# Side-chain choices in a nanobody against Immunity protein 51

The target is Immunity protein 51, or possibly one domain of it. The site combines helices, a strand and two loop segments, offering aromatic rings, acidic side chains and exposed backbone.

Target sequence: MAHPDDFSALEPVRFVAGITASSIIYSPGGPEYHGHSSVLDAHGIEGSGYDFTGALQAVLTDRSPESMSAVGFDPEAGMVSVYGNDTDALLVAAKELHTLIVDAAALDAALHRAAELGFED

The binder is a nanobody with three binding loops, CDR1 to CDR3. Residues are numbered sequentially along each chain, without an antibody numbering scheme.

Starting design: QVQLVESGGGLVQAGGSLRLSCAASGFTSSLFAMGWYRQAPGKQRELVAAILLERTTTYGDSVKGRFTISRGNAKNTVYLQMNSLSVEDTAVYYCARARYNNFRRIGPEYVGYWGQGTQVTVSS

Modelled complex:
């Protein structure tokens, strides 16, 4: 079972513990965002919570289908939100989301894959 | 590419049953929230049933207890069993894949992909 401390190195992804469900959240558009501008332009998107959620779902579908099926996604334009009771699955999702945030090439590949899988907005 | 193809619609007498099928291609349907929606003439498209990641099913109030949504193991298919049909169930029925696996927002505005629909007509 993943512990809240397992999420500490994954900023700006944050873990929020809850009684009925826990979540990870990320608000796109901070300083890390500047490294993504050419990728976002190439895909014709603004880098919203919807865009990152599509990319994350694509990565999880390919790399961890068990985690994909164990969590829920509740994005907004300004926020990625992934929730569930399986904290190990949330940790997998958080690690993949963190990679998309910090690695522009990973984001580019994930957005391409999202288009193939029908996760585009 | 993502495709959803409905089948099993048709004409049925009131009190009868039908089973709708939705064949999915281009993705693994068991990884996604899937649903059935319907649209009667002159009305807005409405939720009939949704199935979430094999855990939770949700039904519209008017069909609860009469309809059952399920997944086909190994066939990449979603089903809608419709029992005790009445004339009020007459509509085009659409298979849908949610845009996100969201257990809280399942209205038609949260659908990412629609099938072409299958007509169900219930005669009295």
């Amino acid at each position: 079972m993943a512990h809240p401390d397992d999420f500490s190195a994954l900023e700006p992804v944050r873990f929020v513990a809850g009684i009925t469900a826990s979540s990870i959240i990320y608000s796109p558009g901070g300083p890390e965002y500047h490294g993504h501008s050419s990728v976002l332009d190439a895909h014709g998107i603004e880098g919203s919570g919807y865009d990152f959620t599509g990319a994350l779902q694509a990565v999880l579908t390919d790399r961890s289908p068990e985690s994909m099926s164990a969590v829920g996604f509740d994005p907004e334009a300004g926020m990625v939100s992934v929730y569930g009771n399986d904290t190990d699955a949330l940790l997998v999702a958080a690690k993949e989301l963190h990679t998309l945030i910090v690695d522009a090439a990973a984001l580019d590949a994930a957005l391409h894959r999202a288009a193939e899988l029908g996760f585009e907005d | 590419q993502v495709q959803l193809v409905e089948s099993g619609g048709g004409l049925v007498q009131a009190g009868g049953s039908l089973r709708l099928s939705c064949a999915a291609s281009g993705f693994t349907s068991s990884l996604f929230a899937m649903g059935w929606y319907r649209q009667a003439p002159g009305k807005q498209r409405e939720l009939v049933a949704a199935i979430l990641l094999e855990r939770t099913t949700t039904y519209g109030d008017s069909v609860k207890g009469r309809f059952t949504i399920s997944r086909g193991n190994a066939k990449n298919t979603v089903y809608l069993q419709m029992n005790s049909l009445s004339v009020e169930d007459t509509a085009v029925y659409y298979c849908a894949r949610a845009r996100y696996n969201n257990f809280r927002r399942i209205g038609p505005e949260y659908v990412g992909y629609w099938g072409q629909g299958t007509q169900v007509t219930v005669s009295s």

All structures and binding outcomes here are predicted by a model, not measured. Each design is made from and compared with the current lead, the best so far.

## CDR3 and CDR2 along the target's central loop

The first design combines N102Y and R105N. In the starting binder, Asn102 hydrogen-bonds to target Asp74, Tyr83 and the Phe73 backbone, while Arg105 forms a salt bridge with target Asp74. Predicted binding is far weaker, and no reliable pose emerges. Crowding a small polar position and removing a charge pair could both contribute.

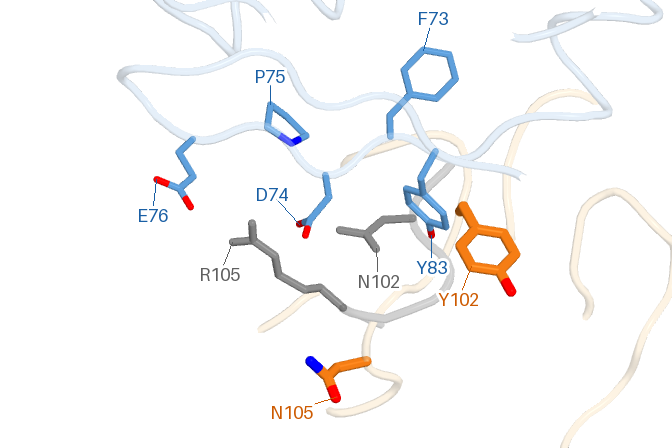
N102Y and R105N near target Phe73, Asp74 and Tyr83, with old side chains gray, new ones orange and target residues blue. In every panel, a dashed line is a polar contact in that particular model; some don't hold up in repeat predictions, and the text doesn't count them.

Next come L53H and E54N in CDR2. Leu53 rests against target Ser69, and Glu54 has no consistent partner. This design ranks far higher and becomes the current lead. His53 hydrogen-bonds to the target's Val71 backbone, and Asn54 takes over the Ser69 contact. Elsewhere, binder Asn101 gains a hydrogen bond to target Gln57, while binder Asn102 loses those to target Phe73 and Asp74. Histidine can satisfy exposed backbone as leucine's side chain cannot, and dropping a negative charge may suit this acidic target.

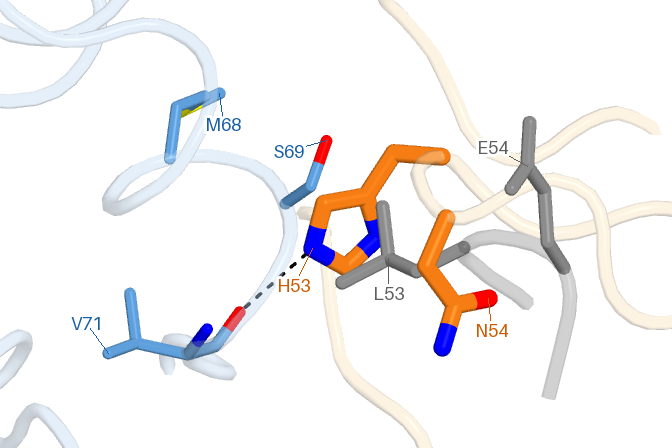
L53H and E54N beside target Met68, Ser69 and Val71.

With both changes carried forward, R97N and R105N replace two CDR3 arginines. Arg97 hydrogen-bonds to the target's Gly118 backbone, and Arg105 pairs with target Asp74. Computed binding drops sharply, leaving the nanobody's placement uncertain. Short, neutral asparagine probably lacks the reach or charge needed at one or both positions.

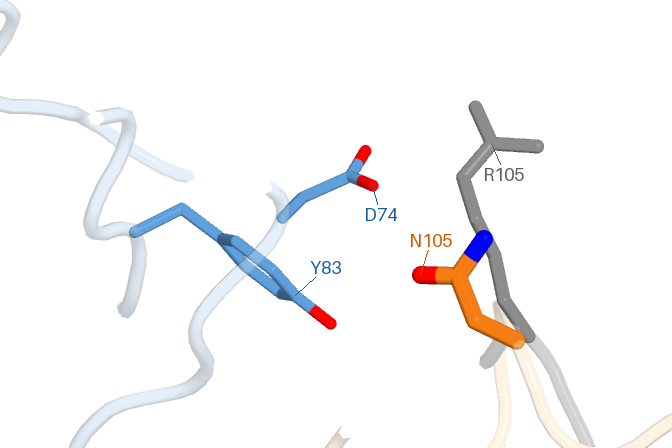
R105N near target Asp74 and Tyr83, with the variant laid onto the earlier pose.

## Around target Tyr83, and the CDR1 edge

F27V and F103T remove two binder rings. Phe27 only grazes target Leu117 and Gly118, whereas Phe103 lies against target Ala70, Val71, Gly72 and Tyr83. The design ranks far lower, with no dependable pose. Its broader contacts make Phe103 the likelier loss.

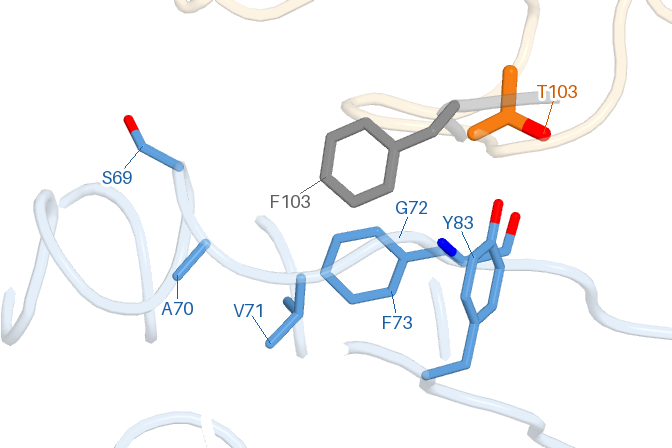
F103T near target Ala70, Val71, Gly72 and Tyr83, with the variant laid onto the earlier pose.

N101V and N102I make neighbouring CDR3 positions hydrophobic. Asn101 hydrogen-bonds to target Gln57 and, backbone to backbone, to target Phe73; Asn102 touches target Tyr83. The modelled interface deteriorates greatly. In a shifted pose, Val101 touches target Phe73 but makes neither hydrogen bond, and Ile102 finds no lasting contact. The asparagines may help hold the loop in register.

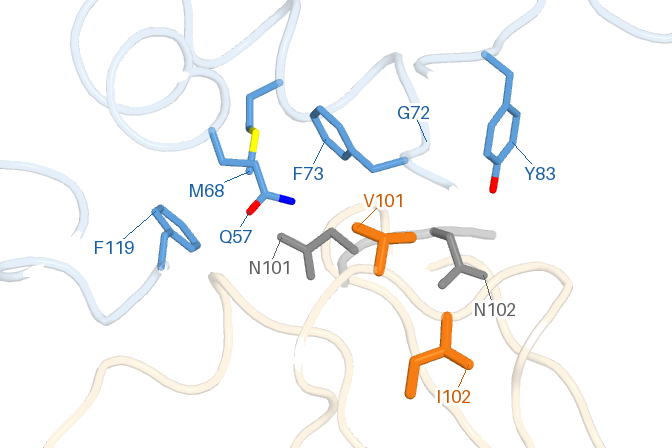
N101V and N102I near target Gln57, Phe73 and Tyr83.

F103V and R104L alter two binder residues that both lean on target Tyr83. Predicted binding is much weaker, and the model cannot settle on a complex. Valine, like threonine, is probably too small to replace the ring, though losing arginine may also matter.

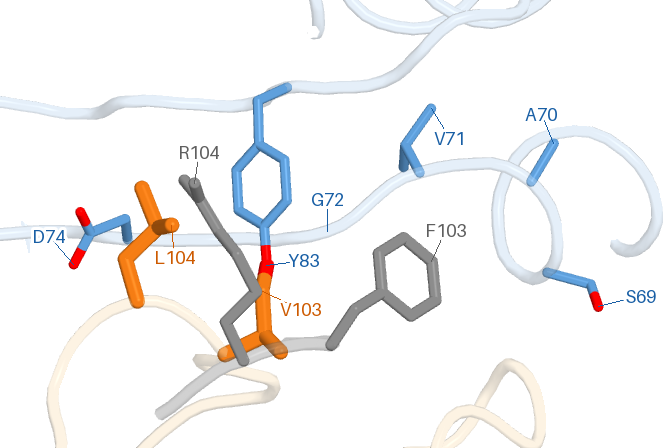
F103V and R104L near target Val71, Gly72, Asp74 and Tyr83.

F27Y adds a hydroxyl to the binder ring near target Leu117, while R104T shortens a side chain lying on target Tyr83. Computed binding falls steeply, without a trustworthy pose. Binder Phe103 is unchanged here, so Arg104 may matter in its own right, or the hydroxyl may fit poorly.

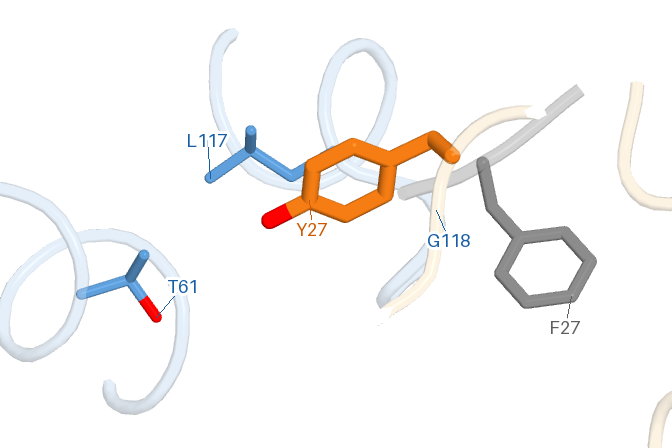
F27Y near target Thr61, Leu117 and Gly118.

## The target's Tyr50 patch and C-terminal loop

R55G accompanies Y100F. Binder Arg55 has no steady partner, and Tyr100 sits against target Tyr50 and Pro75. Predicted binding is stronger, and both changes pass into the current lead. Phe100 keeps those contacts and adds target Thr53, while binder Arg99 now reaches target Tyr50. Shedding the hydroxyl may let the ring seat more closely, although Gly55, itself without a consistent contact, could help through loop shape.

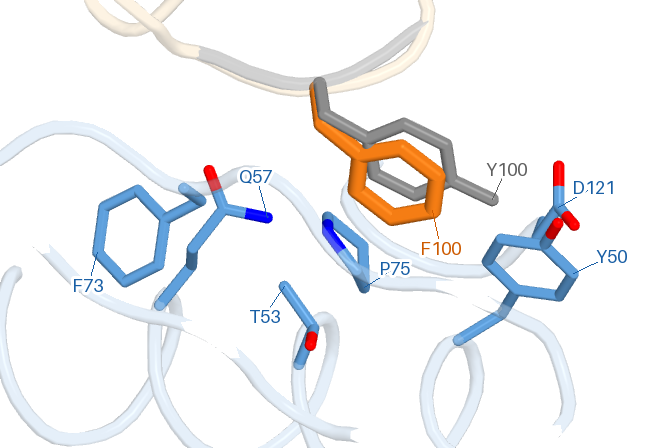
Y100F among target Tyr50, Thr53 and Pro75.

The next pair is L31A and N102I. Binder Leu31 touches target Thr61, Leu117 and Phe119, and Asn102 meets target Tyr83. This design ranks much lower and cannot be placed confidently. Alanine would cover less of that largely hydrophobic patch, but Ile102 also appears in an earlier low-ranking design, so either could be responsible.

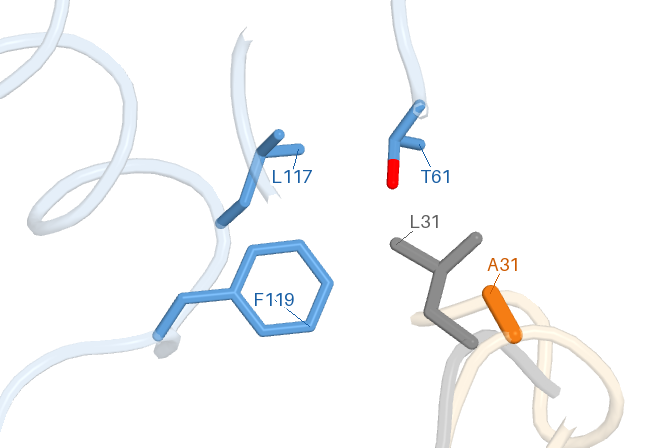
L31A beside target Thr61, Leu117 and Phe119.

R97K and F100K put lysines where the binder meets the target's Gly118 backbone and Tyr50 patch, respectively. Computed binding goes far down, and no pose is convincing. Lysine preserves arginine's charge but not its hydrogen-bonding geometry, and probably substitutes poorly for a flat, nonpolar ring.

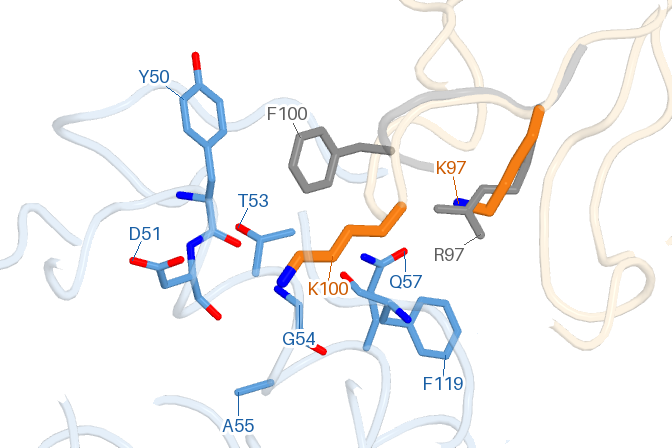
F100K and R97K near target Tyr50, Thr53 and Phe119, with the variant laid onto the earlier pose.

R99Y and F100L change adjacent binder residues that share target Tyr50; Arg99 also forms a salt bridge with target Asp121. The modelled interface deteriorates markedly. Tyr99 touches both partners and hydrogen-bonds to the Asp121 backbone, but the charge pair is gone. Leu100 keeps target Tyr50 and Thr53 but misses Pro75. New contacts elsewhere apparently do not compensate.

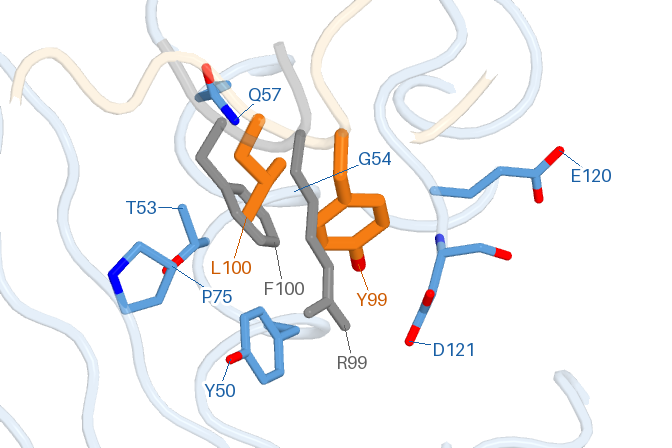
F100L and R99Y near target Tyr50, Thr53, Pro75 and Asp121.

F100I and R104V introduce branched side chains where the binder's ring covers the target's Tyr50 patch and its arginine meets target Tyr83. Predicted binding is far weaker. Ile100 merely brushes target Gln57, and Val104 touches target Asp74 instead of Tyr83. Leaving either original surface could explain the decline.

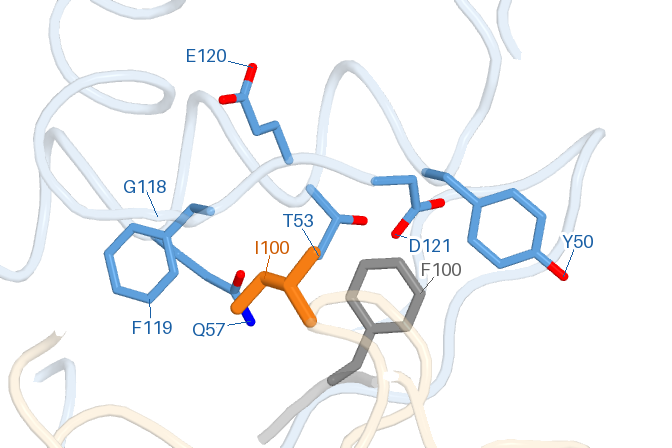
F100I near target Tyr50, Thr53 and Gln57.

F100I is then paired with N54L, replacing the same ring and the CDR2 asparagine on target Ser69. The result ranks far below the current lead, with no reliable pose. Two poor results cast suspicion on Ile100, although neither isolates it.

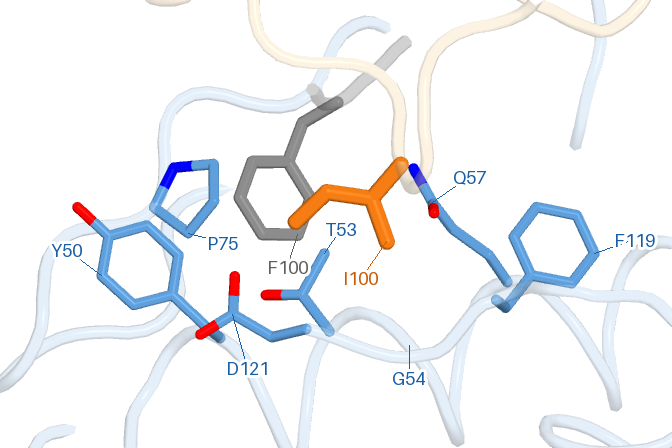
F100I near target Tyr50, Thr53 and Pro75.

F27L and Y113R change the rim, where binder Phe27 skims target Leu117 and Gly118, and Tyr113 skims target Glu120. Computed binding goes down. Leu27 still grazes target Leu117, and Arg113 gains a salt bridge with target Asp121, but binder Asn54 and Arg99 lose their packing on target Ser69 and Tyr50, respectively. Those losses may outweigh the gain, though the contacts give no clear explanation.

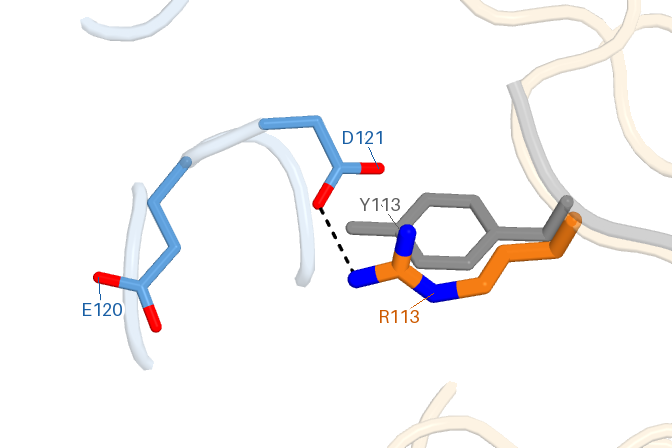
Y113R beside target Glu120 and Asp121.

R99F and F103L replace the binder arginine spanning target Tyr50 and Asp121 and the ring beside target Val71 and Tyr83. The modelled interface deteriorates severely. The pose shifts, bringing Phe99 against target Met68 and Phe119, while Leu103 has no stable contact and its neighbours leave target Tyr83. The old residues plausibly anchor CDR3 on separate patches.

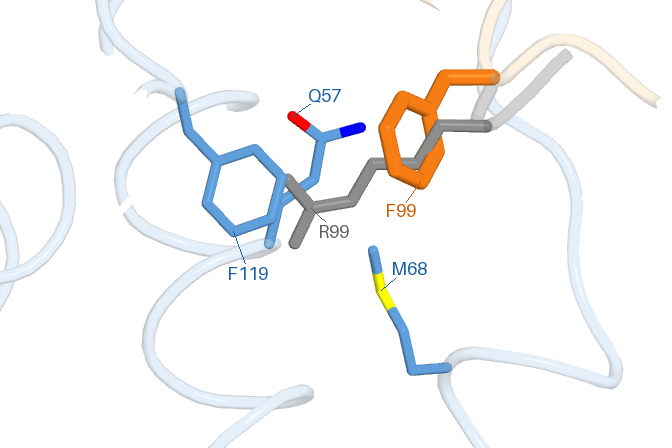
R99F near target Gln57, Met68 and Phe119, with the old binder laid onto the new pose.

F32N replaces the CDR1 ring lying on target Gly118 and Phe119, and F100Y restores the hydroxyl at the target's Tyr50 patch. Predicted binding is much weaker, and the pose is uncertain. Earlier leads accommodate Tyr100, so losing binder Phe32 is the likelier main cause.

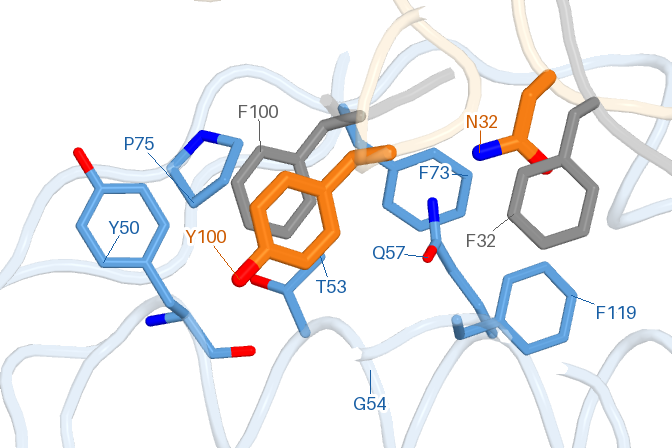
F100Y and F32N near target Tyr50, Pro75 and Phe119.

## The whole interface

The best design carries L53H, E54N, R55G and Y100F. It ranks far above the start, and its interface is confidently predicted.

Final design: QVQLVESGGGLVQAGGSLRLSCAASGFTSSLFAMGWYRQAPGKQRELVAAILHNGTTTYGDSVKGRFTISRGNAKNTVYLQMNSLSVEDTAVYYCARARFNNFRRIGPEYVGYWGQGTQVTVSS

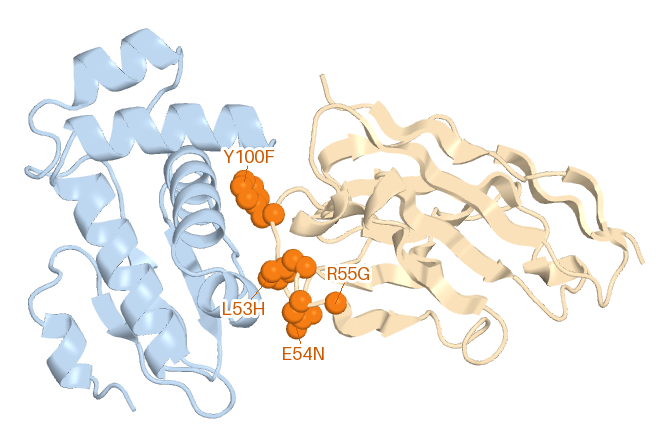
The final complex, with the target pale blue, the binder pale orange and side chains that differ from the start as orange spheres.

Because changes come in pairs, preferences at single positions remain inferences. In CDR3, the predictions favor two aromatic anchors: Phe100 on target Tyr50, Thr53 and Pro75, and Phe103 on target Ala70 to Gly72 and Tyr83. Between them, small polar Asn101 and Asn102 meet target Gln57, Phe73 and Tyr83. Long, positive side chains surround this core, with binder Arg97, Arg99, Arg104 and Arg105 engaging target Gly118, Asp121, Tyr83 and Asp74, respectively.

In CDR1, the predictions favor hydrophobic Leu31 and Phe32 around target Phe119; in CDR2, polar His53 and Asn54 beside target Val71 and Ser69. They disfavor designs that trade the anchor rings for aliphatic or polar side chains, make the asparagines hydrophobic, or replace the interface arginines.